# Shaping a minibinder against a tail protein

The target is a tail protein from Alphaproteobacteria, possibly a single domain of it. The binding site spreads across several β-strands and their neighbouring loops.

Target sequence: MREQSNSLKIVSAVAPGAYTADVAPVTIDRQGFSSVTFAVHVGAGGITFNGTNKIEFVLEESYDGEDWTDVLAKDVVGLDLTDDDGIVLALKTAHANPTVTKFGYIGDARYVRLTTDFSGTHGTATPLSAVAIFGRPAQAPVT

Starting minibinder, 75 residues long: MKIKAEQFTDENGQPWVSYFVWDDEKEEWILVSMLNSPEYIKDPEKFLEDLGLDVKLLSVVEEDGSKIFTFKVLN

Modelled complex:
């Protein structure tokens, strides 16, 4: 009852797996939280990406859970975004080593989701997973 | 909240760490992330700390070449 506004949630934003096509998005209901932190893992494997054969991770927001729009660059922290197309990570060049990309959502929409937009031909599956974290577990003011 | 990190090696010899969160309602571990980043395989706690989580290591169990770390989230 008390402290409910500080409840931590940790969920899968992109289910762990190896994929050749768009992954069904997971709707994240952030009501009562100040931010959502994402960590996107891309494993070794998959295809050699290029401008045609690529995967774009698009952060989308919704105020009603029905109408979705791309998140604005100003509402994403932890990345140096310049476009308002919601793309937080693009696999469009060679990706030889595993990576983890961390960013946060600080916009006002109740709902967010991380979509995977596969373009071109993907003959080998790409290992992916992403986690989302809501409601910072601890806040210590700077003294 | 409890988090489990399982280090394992796949059939191709590639090491991984899988992260699970305990779901009190279902009474089961839910897989939420799976990484083959060397730094996080080597130090599974570091991933959680890099995400801003404050955790306490409860146990480390080794089974058949795999290590299982159990953490408690302290917030």
């Amino acid at each position: 009852m008390r402290e409910q506004s500080n409840s931590l949630k940790i969920v899968s934003a992109v289910a762990p797996g190896a994929y050749t096509a768009d992954v069904a998005p997971v709707t994240i209901d952030r009501q009562g939280f100040s931010s959502v932190t994402f960590a996107v893992h891309v494993g070794a494997g998959g295809i050699t990406f290029n401008g045609t054969n690529k995967i774009e991770f698009v952060l989308e927001e919704s105020y009603d859970g029905e109408d979705w729009t791309d998140v604005l660059a100003k509402d994403v922290v932890g990345l140096d975004l310049t476009d308002d197309d919601g793309i937080v990570l693009a696999l469009k060049t060679a990706h030889a080593n595993p990576t983890v990309t961390k960013f946060g959502y600080i916009g006002d929409a109740r709902y967010v989701r991380l979509t995977t937009d596969f373009s071109g031909t993907h003959g080998t599956a790409t290992p992916l997973s992403a986690v989302a974290i809501f409601g910072r577990p601890a806040q210590a003011p700077v003294t | 909240m409890k988090i489990k990190a399982e280090q394992f090696t796949d059939e191709n010899g590639q090491p991984w760490v899988s992260y699970f969160v305990w779901d009190d309602e279902k009474e089961e571990w839910i897989l939420v992330s799976m990484l083959n980043s060397p730094e996080y395989i080597k130090d599974p706690e570091k991933f959680l700390e890099d995400l801003g989580l404050d955790v306490k290591l409860l146990s480390v169990v080794e089974e058949d070449g795999s290590k299982i770390f159990t953490f408690k989230v302290l917030n």

All structures here are computed, and each effect on binding is a model's judgement of the predicted interface, not a measurement. Each trial makes replacements in the best binder so far, called the reference, and is compared with it.

## Trial 1

What does N36E, in the loop after the binder's third strand, do to binding?

Prediction: Predicted affinity falls sharply. N36 hydrogen-bonds to target H41 through both backbone and side chain and rests against target P98, whereas the variant cannot be placed reliably. Glutamate's extra length or its charge may disturb this arrangement.

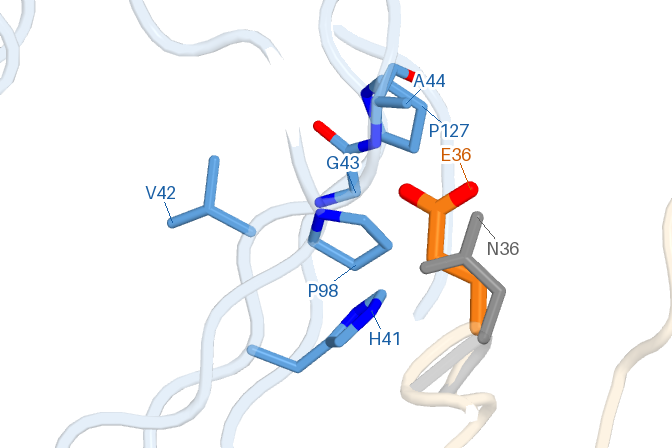
N36E overlaid on the reference pose, with the old side chain gray, the new one orange and target residues, including H41 and P98, blue. Dashes in these pictures mark polar contacts in a single prediction; the text counts only contacts that most of the models share.

## Trial 2

How does the design fare with L51V, in its second helix?

Prediction: The replacement is predicted to weaken binding greatly. L51 lies against target I133, and with valine no dependable binding mode emerges. Valine is also hydrophobic, but it is shorter and less suited to a helix, so reach and shape probably matter.

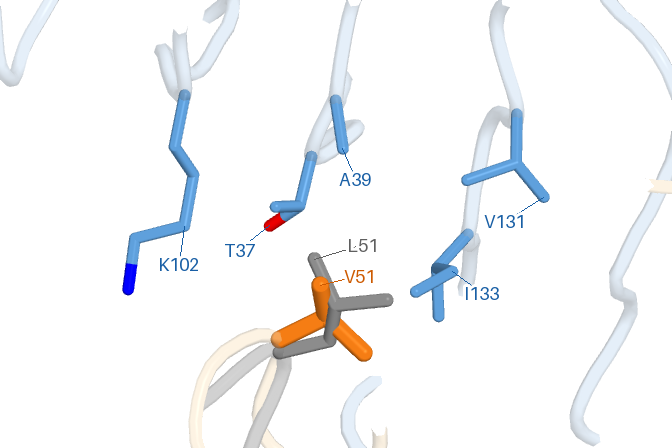
L51V superimposed on the reference pose, near target A39, K102 and I133.

## Trial 3

What follows from M1F at the binder's N-terminus together with M34L in its third strand?

Prediction: Predicted affinity falls. F1 keeps methionine's contacts with target L8 and I10. L34 retains the backbone hydrogen bonds to target H41 and S129 but loses P16. Elsewhere, binder N36 shifts from target P98 toward G43 and A44, while binder F47 and L53 lose target A39 and I133, respectively. The lost packing may explain the decline, though neither replacement is tested alone.

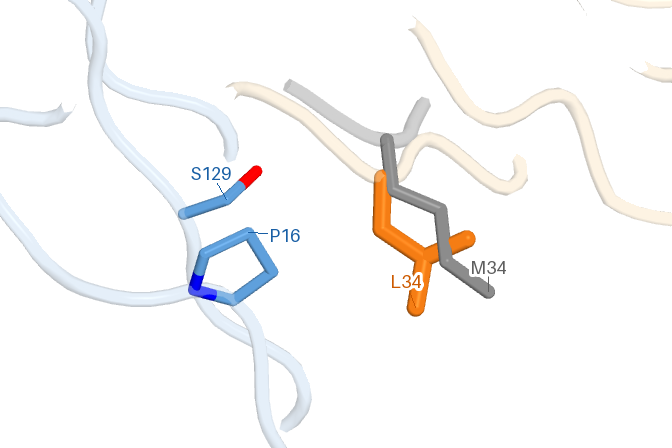
M34L beside target P16 and S129.

## Trial 4

What happens when the third strand takes both S33D and M34A?

Prediction: Binding is predicted to be far weaker. In the reference, S33 only grazes target P16, S129 and V131, while M34 sits against P16 and forms backbone hydrogen bonds. The variant's position is uncertain. A charge near hydrophobic surface, the loss of methionine's bulk, or both could be responsible.

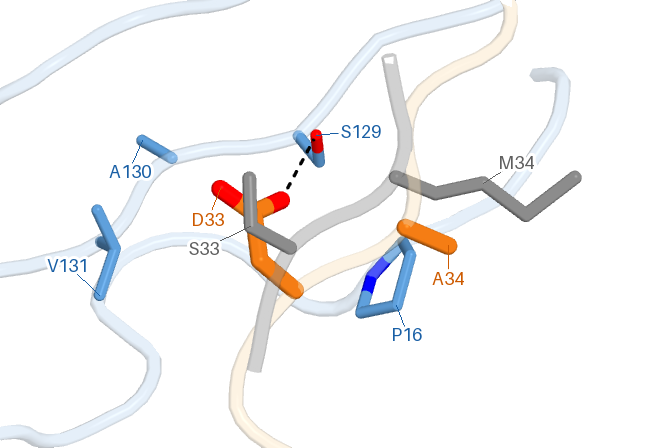
S33D and M34A with target P16, S129, A130 and V131.

## Trial 5

How does binding respond to L31F in the third strand plus L51I in the second helix?

Prediction: Computed affinity falls steeply. L31 originally meets target P16, and L51 meets target I133, but the variant has no trustworthy placement. Both replacements remain hydrophobic, which suggests a problem of shape at one or both positions.

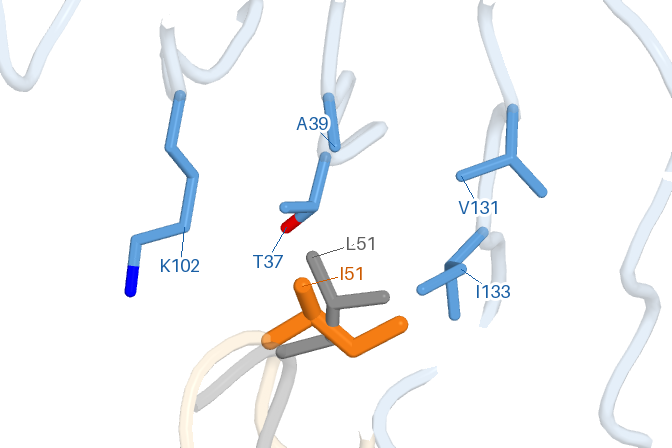
L51I laid over the reference pose, near target A39, K102 and I133.

## Trial 6

What is the effect of A5G in the first strand combined with S33M in the third?

Prediction: Predicted affinity rises, and the variant becomes the reference with both replacements. Where serine hardly reaches the target, M33 nestles among target A39, H41, S129, A130 and V131. Binder position 5 makes no lasting contact before or after. A long, flexible, nonpolar side chain filling unused space is therefore the likelier explanation, although the two replacements are not separated.

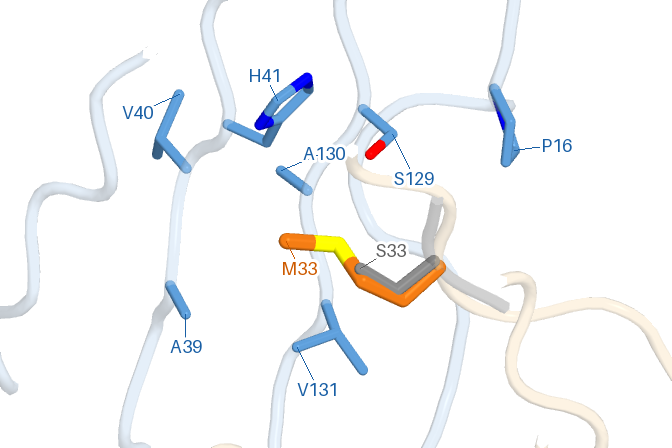
S33M among target A39, H41, S129, A130 and V131.

## Trial 7

Does L51E, in the second helix, change binding?

Prediction: It is predicted to weaken binding severely. In this reference, L51 contacts target K102 as well as I133. Glutamate might seem a partner for that lysine, yet the variant finds no reliable pose. As with valine, losing leucine's particular nonpolar fit is a plausible cause.

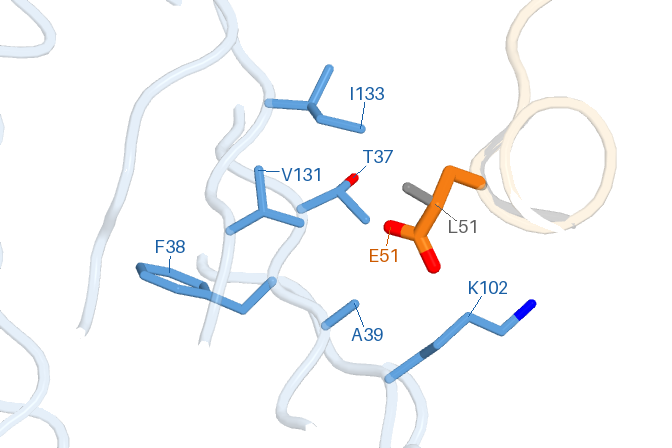
L51E overlaid on the reference pose, with target T37, K102 and I133.

## Trial 8

What comes of pairing W16R in the second strand with L31G in the third?

Prediction: There is a large fall in predicted affinity. W16 brushes target H41 and P127, and arginine brushes only P127. G31 keeps just a trace of leucine's contact with target P16. Binder I3, V32 and M34 also lose target I10, V11 and P16, respectively. Glycine may loosen the strand, but arginine's share is unknown.

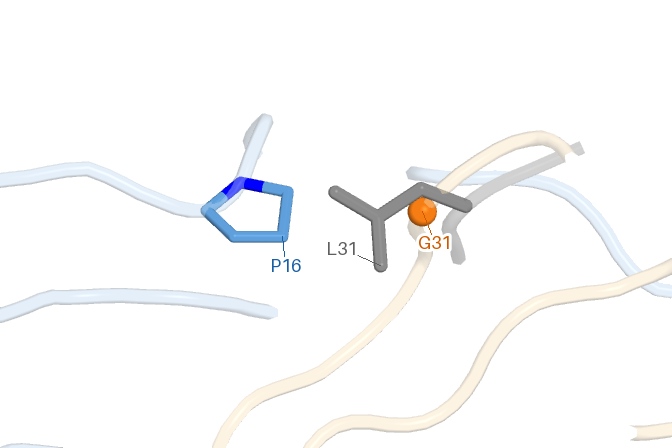
L31G next to target P16.

## Trial 9

How does N36D, in the loop after the third strand, compare with the reference?

Prediction: Predicted affinity is essentially unchanged, so N36 stays. D36 preserves the hydrogen bonds to target H41 and the contact with P98, and it adds contact with target G43 and a hydrogen bond to the A44 backbone. Aspartate's tolerance suggests that glutamate's difficulty is length more than charge, although trial 1 uses a different reference.

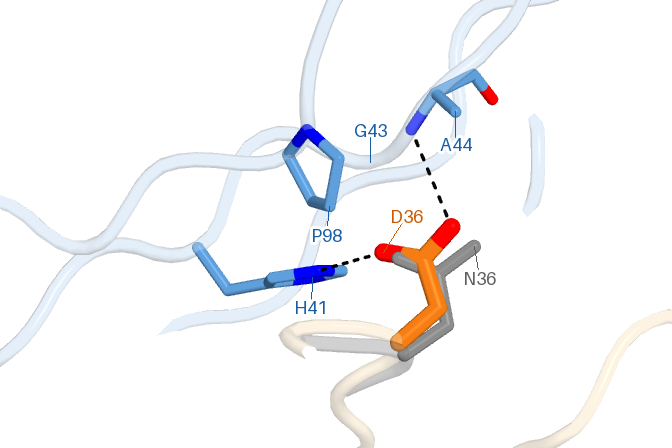
N36D with target H41, G43, A44 and P98.

## Trial 10

What does M33F do in the third strand?

Prediction: Expected binding holds about level, and M33 is kept. Phenylalanine covers the same target residues and adds V40, while binder D50 loses a backbone hydrogen bond to target K102. This patch appears to accept either large nonpolar side chain.

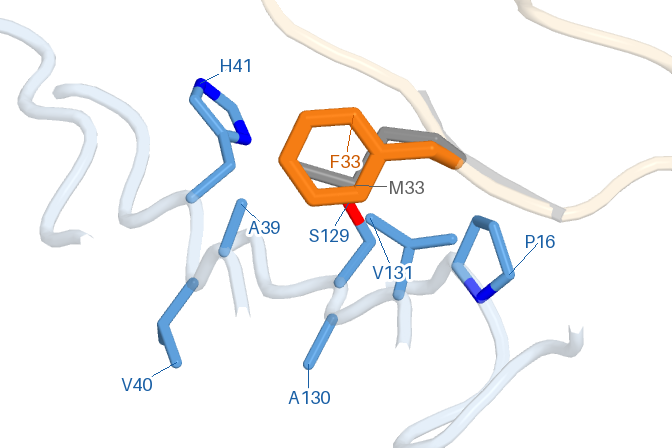
M33F among target A39, V40, H41 and V131.

## Trial 11

Where does I3F, in the first strand, leave the design?

Prediction: Modelled affinity falls. Both side chains meet target I10, and binder M33 gains target V40. However, binder V21, V32 and L51 lose target I10, V11 and K102, respectively. The ring may keep its own contact while displacing others.

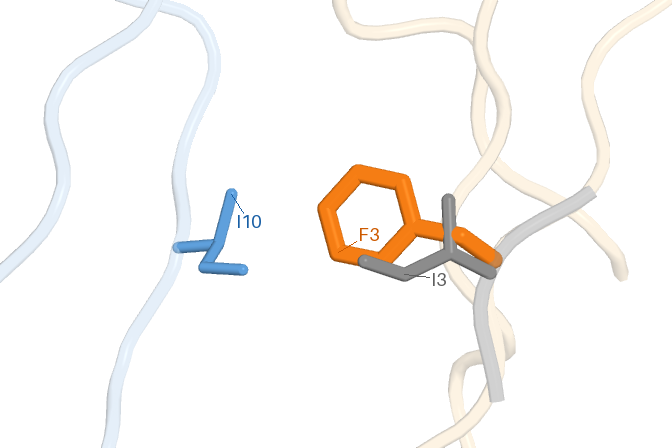
I3F beside target I10.

## Trial 12

What results from Y40R, in the first helix?

Prediction: This replacement is predicted to weaken binding by a wide margin. Y40 leans on target V100, and the arginine variant cannot be positioned with confidence. A flexible, charged side chain is probably a poor substitute for an aromatic ring against valine.

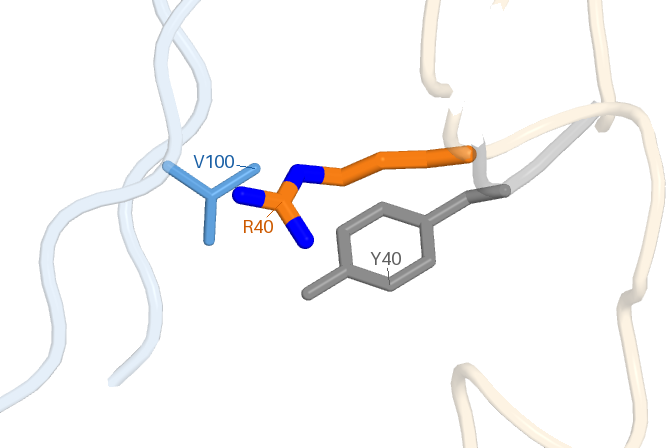
Y40R superimposed on the reference pose, beside target V100.

## Trial 13

How do M1I at the N-terminus and V32I in the third strand act together?

Prediction: Predicted affinity falls. I1 keeps target L8 but loses I10, and I32 keeps target V131 but loses I10 and V11. Binder V21 also parts from target I10, and binder L51 from target K102. Even conservative replacements seem able to erode the packing around I10, though their separate effects are unknown.

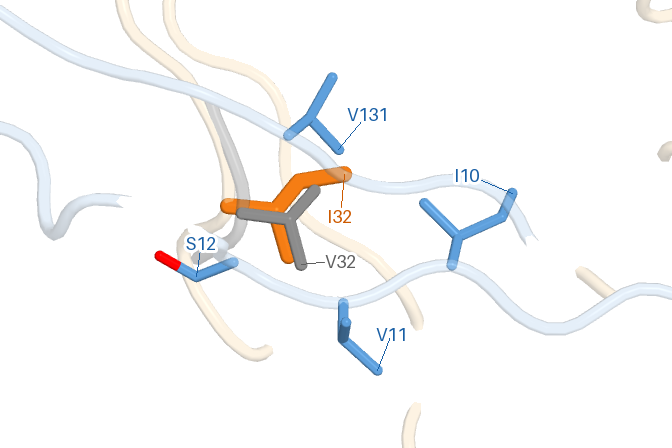
V32I with target I10, V11, S12 and V131.

## Trial 14

What happens with M33S in the third strand and S37K in the following loop?

Prediction: The pair is predicted to weaken binding drastically. M33 spans the patch around target A39 and V131, while S37 skims target H41, P98 and V100. No reliable complex emerges for the variant. Serine presumably gives up methionine's packing, and lysine may add a penalty of its own.

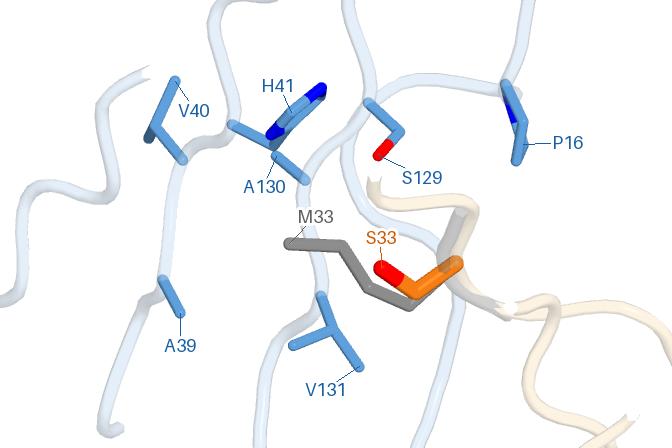
M33S laid over the reference pose, among target A39, H41, S129 and V131.

## Trial 15

How does the design respond to S37T in that loop with F47Y in the second helix?

Prediction: Computed affinity falls. T37 comes near target T99 but, like serine, makes only glancing contacts. F47 sits against target A39, whereas Y47 merely grazes A39, V100 and V131. The added hydroxyl may suit this nonpolar surface poorly, though threonine could contribute too.

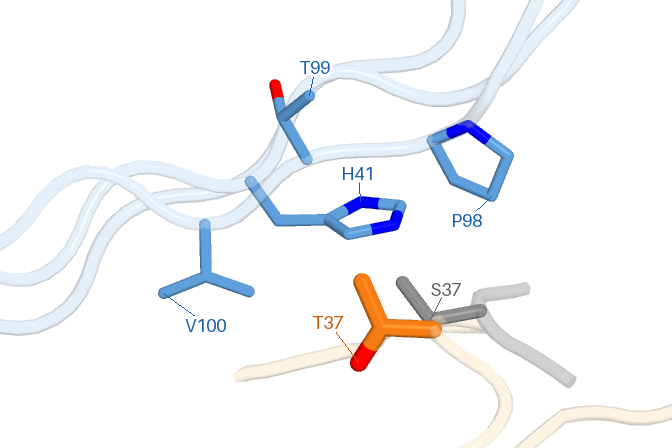
S37T near target H41, P98, T99 and V100.

## Trial 16

What do L53M, in the loop after the second helix, and V73T, in the fifth strand, do together?

Prediction: They are predicted to weaken binding. M53 trades leucine's contact with target I133 for L8 and I10, and T73 meets target L8 more closely than valine does. The contacts alone do not clearly explain the decline.

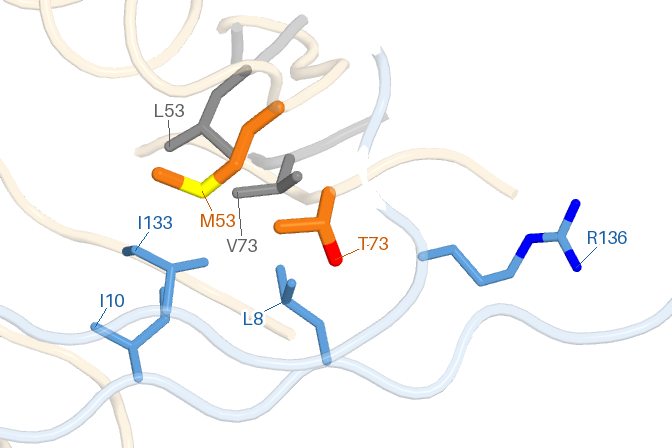
L53M and V73T with target L8, I10, I133 and R136.

## Trial 17

What is the outcome of M1G at the N-terminus with the loop replacement L53D?

Prediction: Predicted affinity falls a long way. G1 loses target L8 and I10 and only brushes S7. D53 exchanges leucine's packing against target I133 for faint contacts with K9, I10 and I133, while binder V32 shifts from target V11 to S12. Together, the replacements probably strip nonpolar cover from this hydrophobic patch.

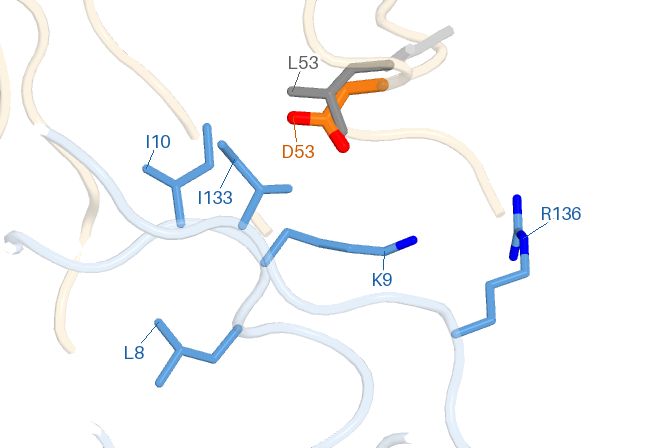
L53D near target L8, K9, I10 and I133.

## Trial 18

How does S37I, in the loop after the third strand, affect binding?

Prediction: It is predicted to strengthen binding, and the variant becomes the reference. I37 settles against target H41, P98, T99 and V100, a surface that serine scarcely reaches, although binder Y40 loses its contact with V100. Branched nonpolar bulk seems to suit this spot. Threonine and lysine appear only in paired replacements, so their own effects remain uncertain.

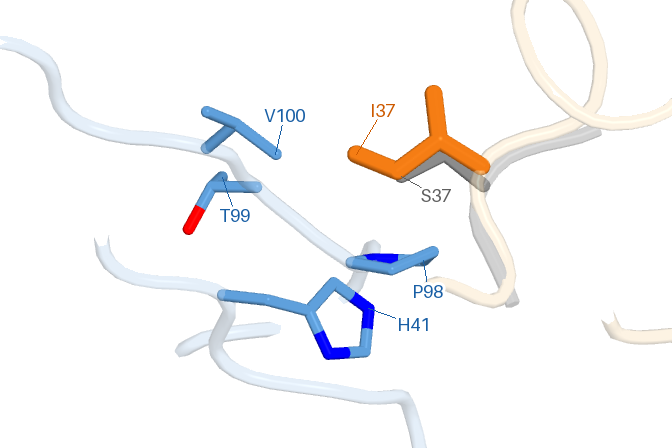
S37I near target H41, P98, T99 and V100.

## Trial 19

What follows from I3Q in the first strand together with L51V in the second helix?

Prediction: Modelled affinity falls sharply, and the reference stands. Q3 only skims target I10, where isoleucine makes firm contact. Likewise, V51 replaces leucine's packing against target K102 and I133 with marginal contacts there and at A39 and V100. Trial 2 suggests that L51V could account for much of the loss, and polar glutamine may add to it.

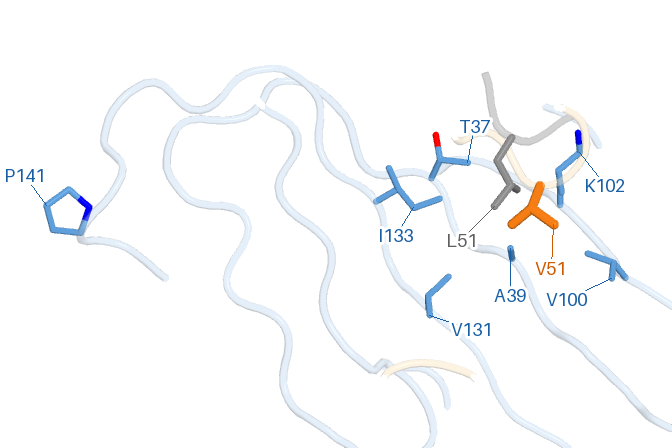
L51V overlaid on the reference pose, near target A39, V100, K102 and I133.

## What the target asks of a binder

The best design overall comes from trial 18 and carries A5G, S33M and S37I. Its interface is modelled with confidence, and its predicted binding is far stronger than that of the starting design.

Final sequence: MKIKGEQFTDENGQPWVSYFVWDDEKEEWILVMMLNIPEYIKDPEKFLEDLGLDVKLLSVVEEDGSKIFTFKVLN

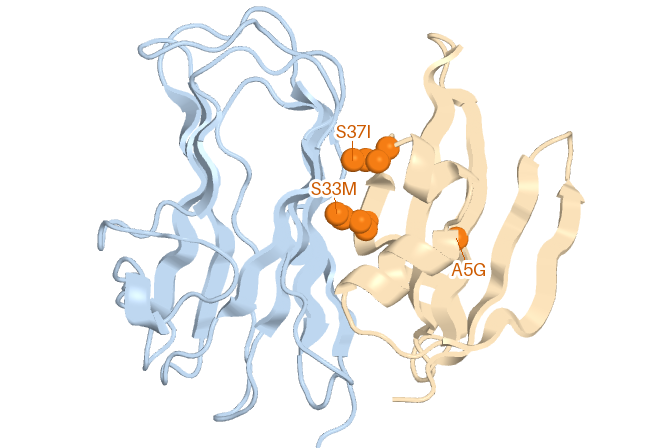
The whole final complex, with the target pale blue, the binder pale orange and the side chains that differ from the start as orange spheres.

The predictions favor an interface built on the binder's third strand and the loop after it. Backbone hydrogen bonds from M34 to target H41 and S129, and from N36 to H41, align this segment. Position 33 does well with a large nonpolar side chain, methionine or phenylalanine, over target A39 and V131. Position 36 suits a short polar one, asparagine or aspartate, and position 37 favors isoleucine against target P98 and V100.

Around this centre, the predictions favor keeping the existing hydrophobic shapes. Binder L51 reaches target K102 and I133, and every variant that replaces it is predicted to bind far more weakly. Binder M1, I3, V21 and L53 cover target I10, while L31 and M34 cover target P16, V32 meets target V11 and V131, and F47 meets target A39.

The predictions disfavor glutamate at binder positions 36 and 51, arginine at 40, valine at 51 and phenylalanine at 3. Paired replacements also caution against shrinking nonpolar contact residues or making them polar. Both predicted gains involve a serine that hardly reaches the target giving way to a larger hydrophobic side chain, whereas no replacement of an already well-packed residue improves the design.